Ranking mutations in a minibinder against CheW

The target was the chemotaxis protein CheW from Ferrimicrobium.

Target sequence: MSESEQFCTLFIGEYRCAVSVLSVLEVLSCQRLTPIPLAPNTVAGLLNLRGQILTVLDLRASLLDPGYEVSESPMILVLERDGQPLAFLVDAIGDVIQPSSDELLPPPETIPPRLRRLTTAVIHQGDLITLVFDAERVAQAGCAA

Starting minibinder sequence: SSEFERLQERFDDLFNEYIMELAEEFRRNGGTYEEFMDAAYGLQDFYNDRYREQLREIRRRNQ

The predicted pose of the binder on its target:
Amino acid sequence: MSESEQFCTLFIGEYRCAVSVLSVLEVLSCQRLTPIPLAPNTVAGLLNLRGQILTVLDLRASLLDPGYEVSESPMILVLERDGQPLAFLVDAIGDVIQPSSDELLPPPETIPPRLRRLTTAVIHQGDLITLVFDAERVAQAGCAA
Amino acid sequence: SSEFERLQERFDDLFNEYIMELAEEFRRNGGTYEEFMDAAYGLQDFYNDRYREQLREIRRRNQ
Repeated sequence: MSESEQFCTLFIGEYRCAVSVLSVLEVLSCQRLTPIPLAPNTVAGLLNLRGQILTVLDLRASLLDPGYEVSESPMILVLERDGQPLAFLVDAIGDVIQPSSDELLPPPETIPPRLRRLTTAVIHQGDLITLVFDAERVAQAGCAA
Repeated sequence: SSEFERLQERFDDLFNEYIMELAEEFRRNGGTYEEFMDAAYGLQDFYNDRYREQLREIRRRNQ
């Protein structure tokens, strides 16, 4: 059966982004974080998810230029990569959307490079622009050596 | 179910408490991020083993 793909929307600074719903395991409060001493600034903390430790990577710090505004109530987005959970800190989680094929366009070159490396398409709904991320690329950005 | 859920919550609370104590030790005494993470994974293994022991005890009592 052919069906259009559903996307979970999320916010990283001023950018509205989306990932495939099929890649999302959980959404949790940032209060679940434990601080990590001496961690890089792109690491937000640890999450104990039912006995499994996950490093929570701060996508704002990873993808945005310094000076970005911080949400007072960020969220932890847990994605799946090859059966393994990976956790990311984002500013907010939004609605699920199901764009038509007419609304999906290639990413323009004007997207900042760090965001563009994750972006496979943009969704245009009137003046509303949503950056569609490849969940695998997001996961690989979290696994930088 | 509620007995299993309470066990999980207790072990999660204890694990988080010990991770925080480990973080404080590394803050005071130094060490690298990688050394901290290795120690944290060691704590995870230790507590998961003890959790499994308590699970077996509950199952034994309840048949």

All structures were computer models, and all effects on binding were predicted from them rather than measured.

The first variant combined A23->I and E24->Q in the binder's first helix and was predicted to be tolerated, with no clear change. Isoleucine rested against target P37 as alanine had, and position 24 made no steady target contact in either form. Binder I19 lost its contact with target T34. The starting design remained the current lead.

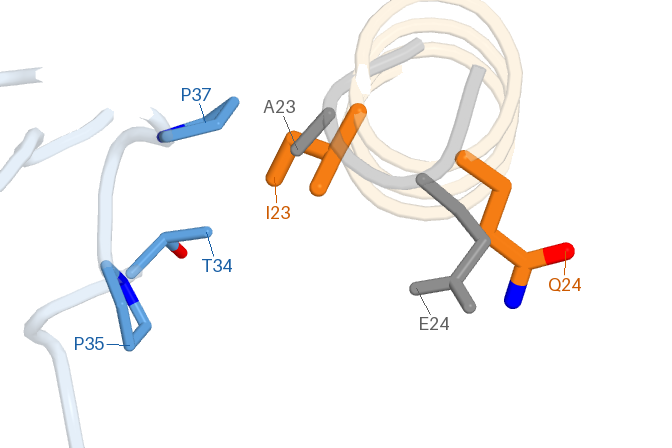
A23->I and E24->Q near target T34, P35 and P37, with old side chains in gray, new ones in orange and target residues in blue. In every panel, a dashed line is a polar contact in that particular model; the text counts only contacts that most of the models share.

With F15->T, also in the first helix, the modelled interface improved. Phenylalanine had lain against target N48 and I53, whereas threonine met target N48 and G51. Binder F11 reached target G51 and the backbone of binder D12 gained a hydrogen bond to target N48, although the binder's own N48 lost its bond to the target G51 backbone. A smaller side chain may have let the helix settle closer. This variant became the current lead.

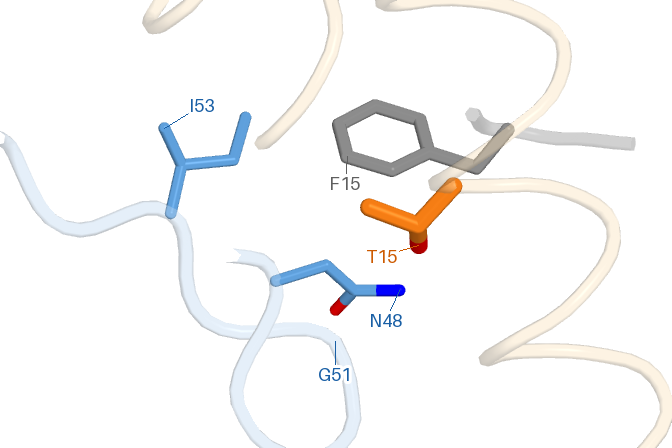
F15->T beside target N48, G51 and I53.

Pairing Y18->T in the first helix with M37->G in the second was predicted to be severely damaging. Tyrosine had only grazed target I53, while methionine had packed against target L46. The variant could not be placed reliably on the target. Glycine removes a nonpolar side chain and tends to destabilize helices, making it a plausible cause, but neither mutation was tested alone. Both were dropped.

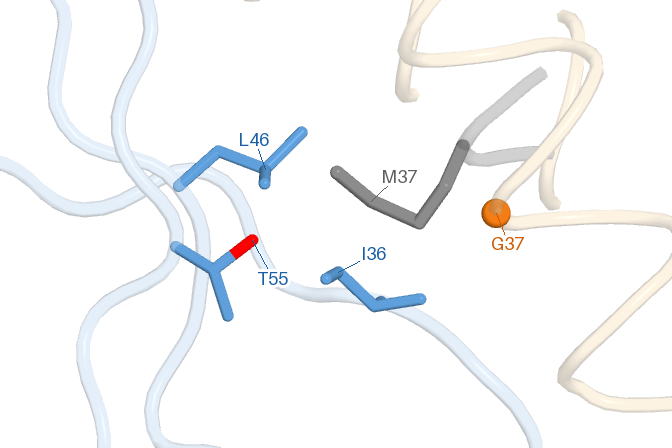
M37->G beside target I36, L46 and T55.

When Q8->R was introduced in the first helix, the modelled interface deteriorated. Glutamine had hydrogen-bonded to the backbone of target R50, and arginine lay against that residue without the bond. Binder F11 and T15 lost their contacts around target N48 and G51, while binder A23 gained contact with target P37 and binder N48 recovered its bond to target G51. The binder may have shifted to accommodate the longer side chain. The current lead was kept.

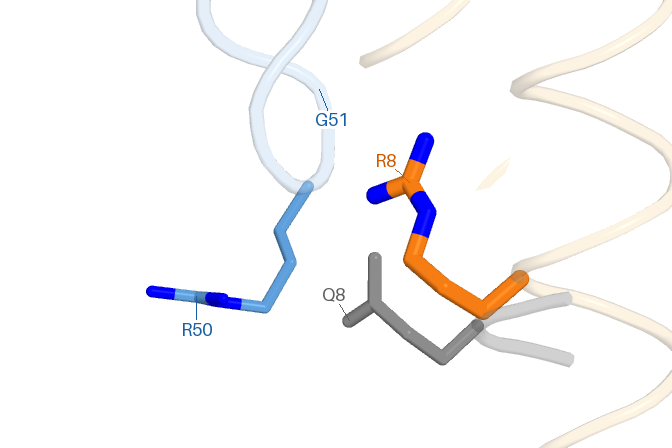
Q8->R beside target R50 and G51.

The variant carrying D12->E and M37->R was predicted to be highly damaging, and it yielded no dependable bound structure. In the current lead, D12 had touched target R50, hydrogen-bonded to the target G51 backbone and used its own backbone to bond to target N48. Glutamate might overreach this arrangement, and arginine would put a charge where methionine had covered the nonpolar target L46. Either could explain the result, and neither was retained.

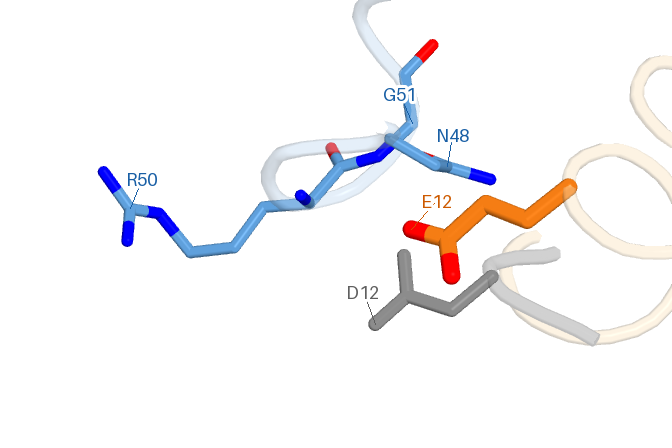
D12->E beside target N48, R50 and G51.

With T15->H and Q44->N, the modelled interface deteriorated sharply, leaving the binder's position uncertain. Threonine had fitted against target N48 and G51, while Q44, in the binder's second helix, had leaned on target I53 and hydrogen-bonded to its backbone. Asparagine offers the same amide on a shorter arm and may have failed to reach that strand. The histidine ring may also have been awkward to fit. The current lead stood.

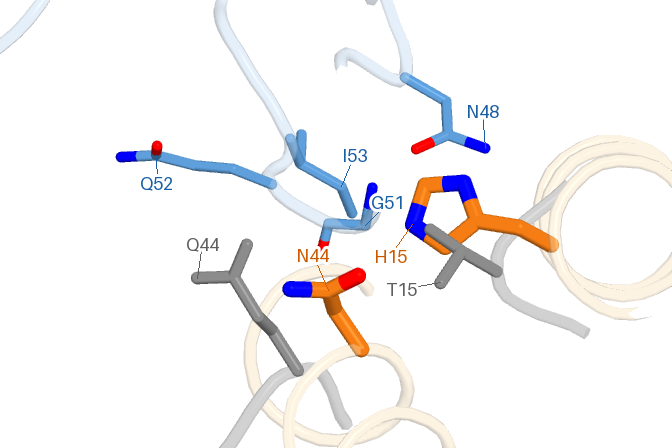
T15->H and Q44->N near target N48, G51, Q52 and I53.

Combining T15->L with N16->D was predicted to be advantageous. Leucine kept threonine's contacts with target N48 and G51 and extended to target I53, although binder F11 no longer touched target G51. Position 16 packed against and hydrogen-bonded to target N48 both before and after. Leucine plausibly added nonpolar reach without the bulk of a ring, but its effect was not separated from that of aspartate. Both mutations entered the current lead.

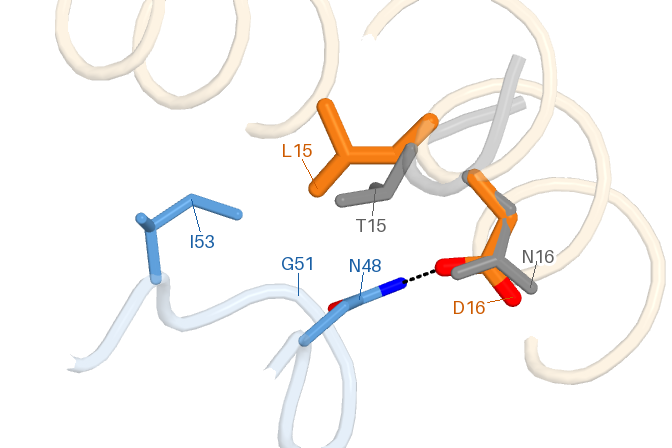
T15->L and N16->D near target N48, G51 and I53.

Next, Q8->R was paired with I58->L, and the modelled interface improved. In this background glutamine only brushed target R50, so arginine could pack there with no hydrogen bond to sacrifice. Despite their like charges, arginines can lie against one another. Position 58, in the second helix, had no steady target contact either way. The contrast with the earlier Q8->R variant could reflect the altered background or an indirect effect of L58. Both mutations were carried forward.

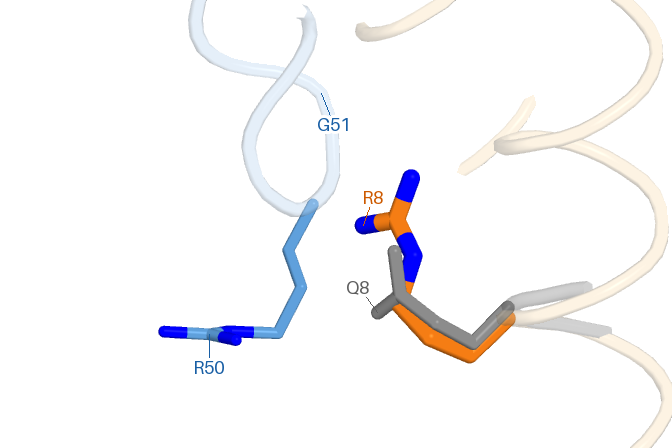
Q8->R with target R50 and G51.

L15->F together with F26->L was predicted to be strongly damaging. Phenylalanine at position 15 touched target N48 and I53 but gave up G51, while the new L26 skimmed target P37, where F26 had made no steady contact. Binder D12 lost its backbone bond to target N48, binder D16 its packing there, and binder I19 its contact with target I53, though binder M37 reached target I36. The ring at position 15 may have wedged the helix away, consistent with the earlier F15->T result. The variant was set aside.

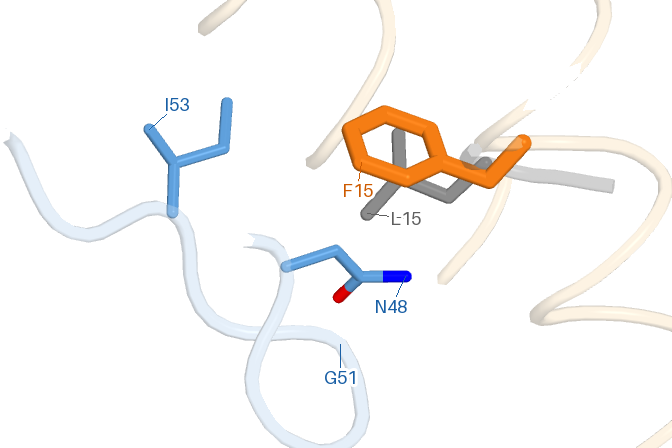
L15->F beside target N48, G51 and I53.

After the single mutation M37->F, the modelled interface deteriorated greatly. Methionine had contacted target L46, and phenylalanine spread across target I36, L46 and T55. These broader contacts do not explain the result. Perhaps a rigid ring fitted the surface less well than a flexible chain, since touching more of a target need not mean fitting it better. The current lead kept M37.

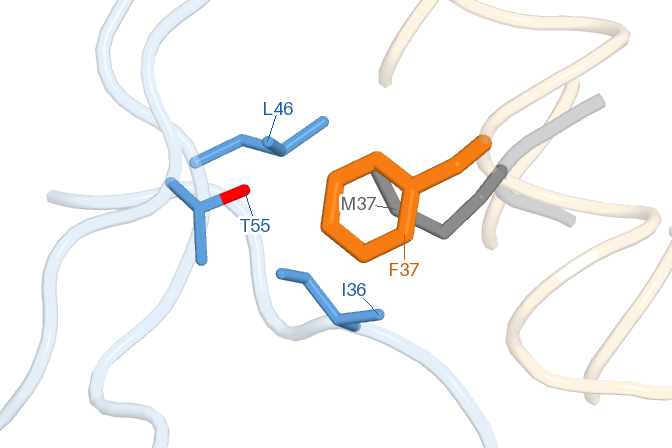
M37->F beside target I36, L46 and T55.

The variant with D16->N and I19->L was predicted to be advantageous. Asparagine preserved the hydrogen bond and packing with target N48. Isoleucine had touched target T34, L46 and I53, whereas leucine touched only T34. Binder M20 came to rest on target P35, and binder Y33 left target P40. The contacts give no obvious reason for the gain, though leucine's greater preference for helices may have helped. This pair was adopted into the current lead.

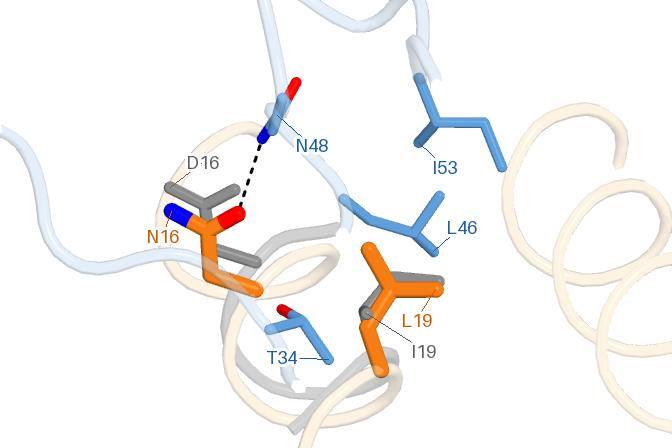
I19->L and D16->N near target T34, L46, N48 and I53.

With M20->Q and R50->L in the binder, the modelled interface deteriorated. Methionine had packed against target P35, but glutamine made only a glancing contact with target T34. Binder position 50, in the second helix, had no steady target contact in either form, and binder L19 gained contact with target L46. Losing nonpolar cover over the proline ring is a likely, though unisolated, cause. Neither mutation was kept.

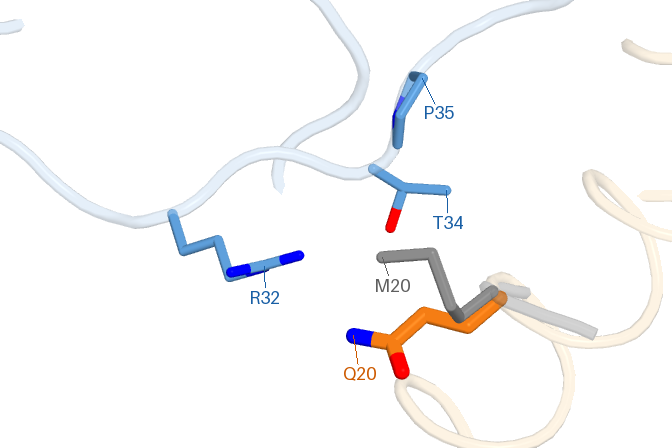
M20->Q beside target R32, T34 and P35.

Introducing L15->W and A23->Y was predicted to be severely damaging, and no trustworthy binding arrangement emerged. Leucine had sat against target N48 and G51, and alanine against target P37. Large aromatic groups at both sites may have kept the first helix from approaching the target. The current lead was unchanged.

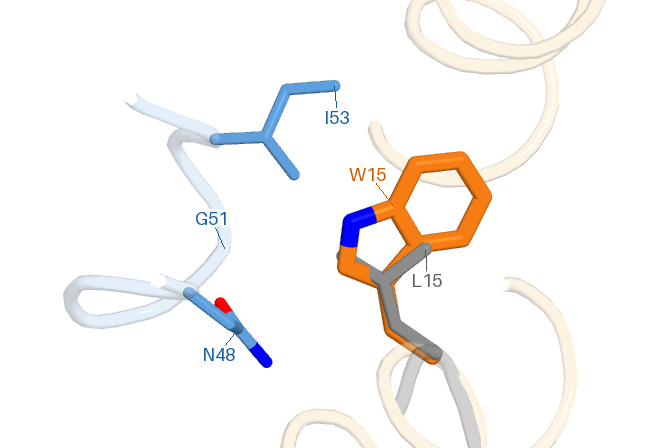
L15->W, overlaid on the earlier design's pose, beside target N48, G51 and I53.

With F36->Y and Q44->L in the second helix, the modelled interface deteriorated drastically, and the new contacts could not be assigned with confidence. Binder F36 had nestled among target I36, P37 and L46, a nonpolar patch where a tyrosine hydroxyl might lack a partner. Leucine's side chain cannot reproduce glutamine's hydrogen bond to the target I53 backbone. Either change may have been costly, and both were discarded.

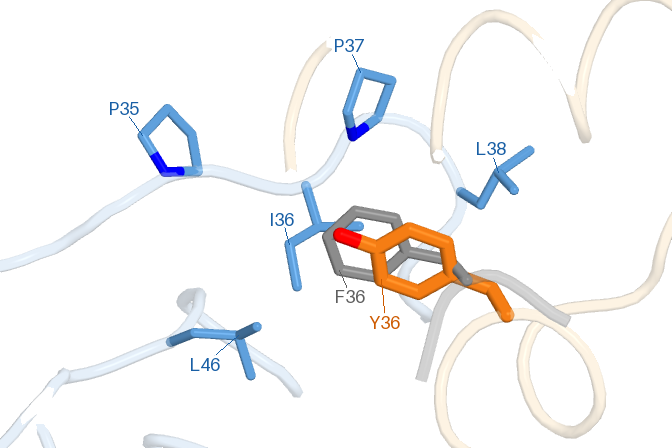
F36->Y beside target P35, I36, P37, L38 and L46.

The pair R8->Q and L19->I was predicted to be damaging. In the current lead, arginine both lay against target R50 and hydrogen-bonded to its backbone, whereas glutamine hardly reached it. Isoleucine added target L46 and I53 to the contact with T34, and binder L15 and Y33 regained target I53 and P40, respectively. However, binder M20 left target P35, and binder N48 stopped packing against target G51. The lost loop contacts may have outweighed these additions, and the current lead was retained.

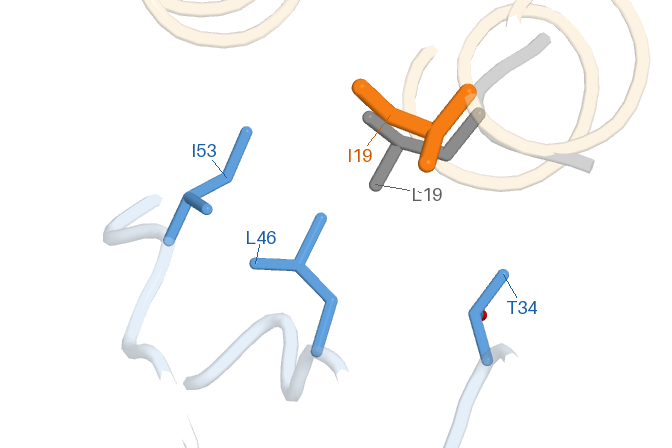
L19->I beside target T34, L46 and I53.

With R8->T alone, the modelled interface deteriorated. Threonine made no steady target contact, giving up arginine's packing and backbone hydrogen bond at target R50. No other contacts changed, which suggests that reaching this loop mattered in this background. The current lead kept R8.

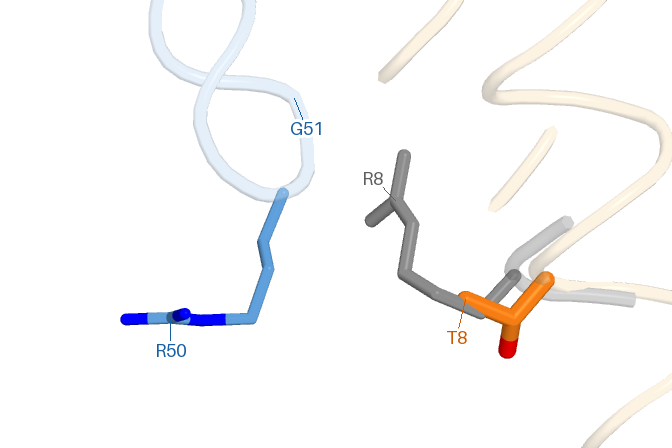
R8->T beside target R50 and G51.

A23->L combined with R27->L was predicted to be highly damaging. L23 touched target P35 as well as P37, while L27 lost arginine's faint contact with target P37. Binder L19, M20 and F26 parted from target T34, P35 and P37, respectively, as binder L15 and L19 picked up target I53. Added bulk at position 23 may have tilted the helix, but isoleucine had been tolerated there, so side-chain shape or the loss of R27 could also be responsible. The variant was not adopted.

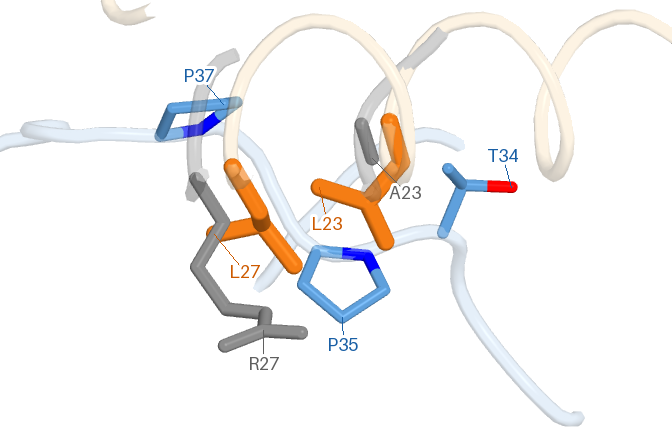
A23->L and R27->L near target T34, P35 and P37.

The best design overall was the lead formed by D16->N and I19->L. It differed from the start by Q8->R, F15->L, I19->L and I58->L, position 16 having returned to asparagine. Its interface was modelled with confidence and predicted to be far better than that of the starting design.

Final minibinder sequence: SSEFERLRERFDDLLNEYLMELAEEFRRNGGTYEEFMDAAYGLQDFYNDRYREQLRELRRRNQ

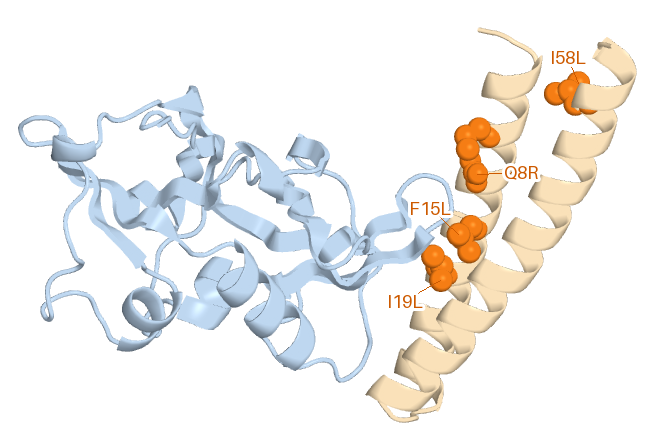
The whole final complex, with the target in pale blue, the binder in pale orange and side chains that differ from the start as orange spheres.

The predictions favored a binder that covered CheW's nonpolar surface and hydrogen-bonded to the stretch from target N48 to I53. On the nonpolar side, binder L19, M20, A23 and F26 lined target T34, P35 and P37. From the second helix, binder Y33, F36 and M37 covered the patch around target I36 and L46, and binder Y41 met target I53. Flexible methionine was preferred to phenylalanine at position 37, and variants that included glycine or arginine there also fared much worse.

On the polar side, the models favored side chains with the reach to meet their partners: binder R8 for the target R50 backbone, binder N16 for target N48, binder Q44 for the target I53 backbone and binder N48 for the target G51 backbone. The backbone of binder D12 also bonded to target N48. Arginine at position 8 was favored only in the later backgrounds, and position 15 was best served by a moderately sized, nonaromatic residue such as leucine.

The predictions argued against rings at binder positions 15 and 37 and against shortening R8. They also cautioned against replacing binder D12, M20, F36 or Q44, or placing leucine or tyrosine at position 23, although that evidence came only from paired mutations.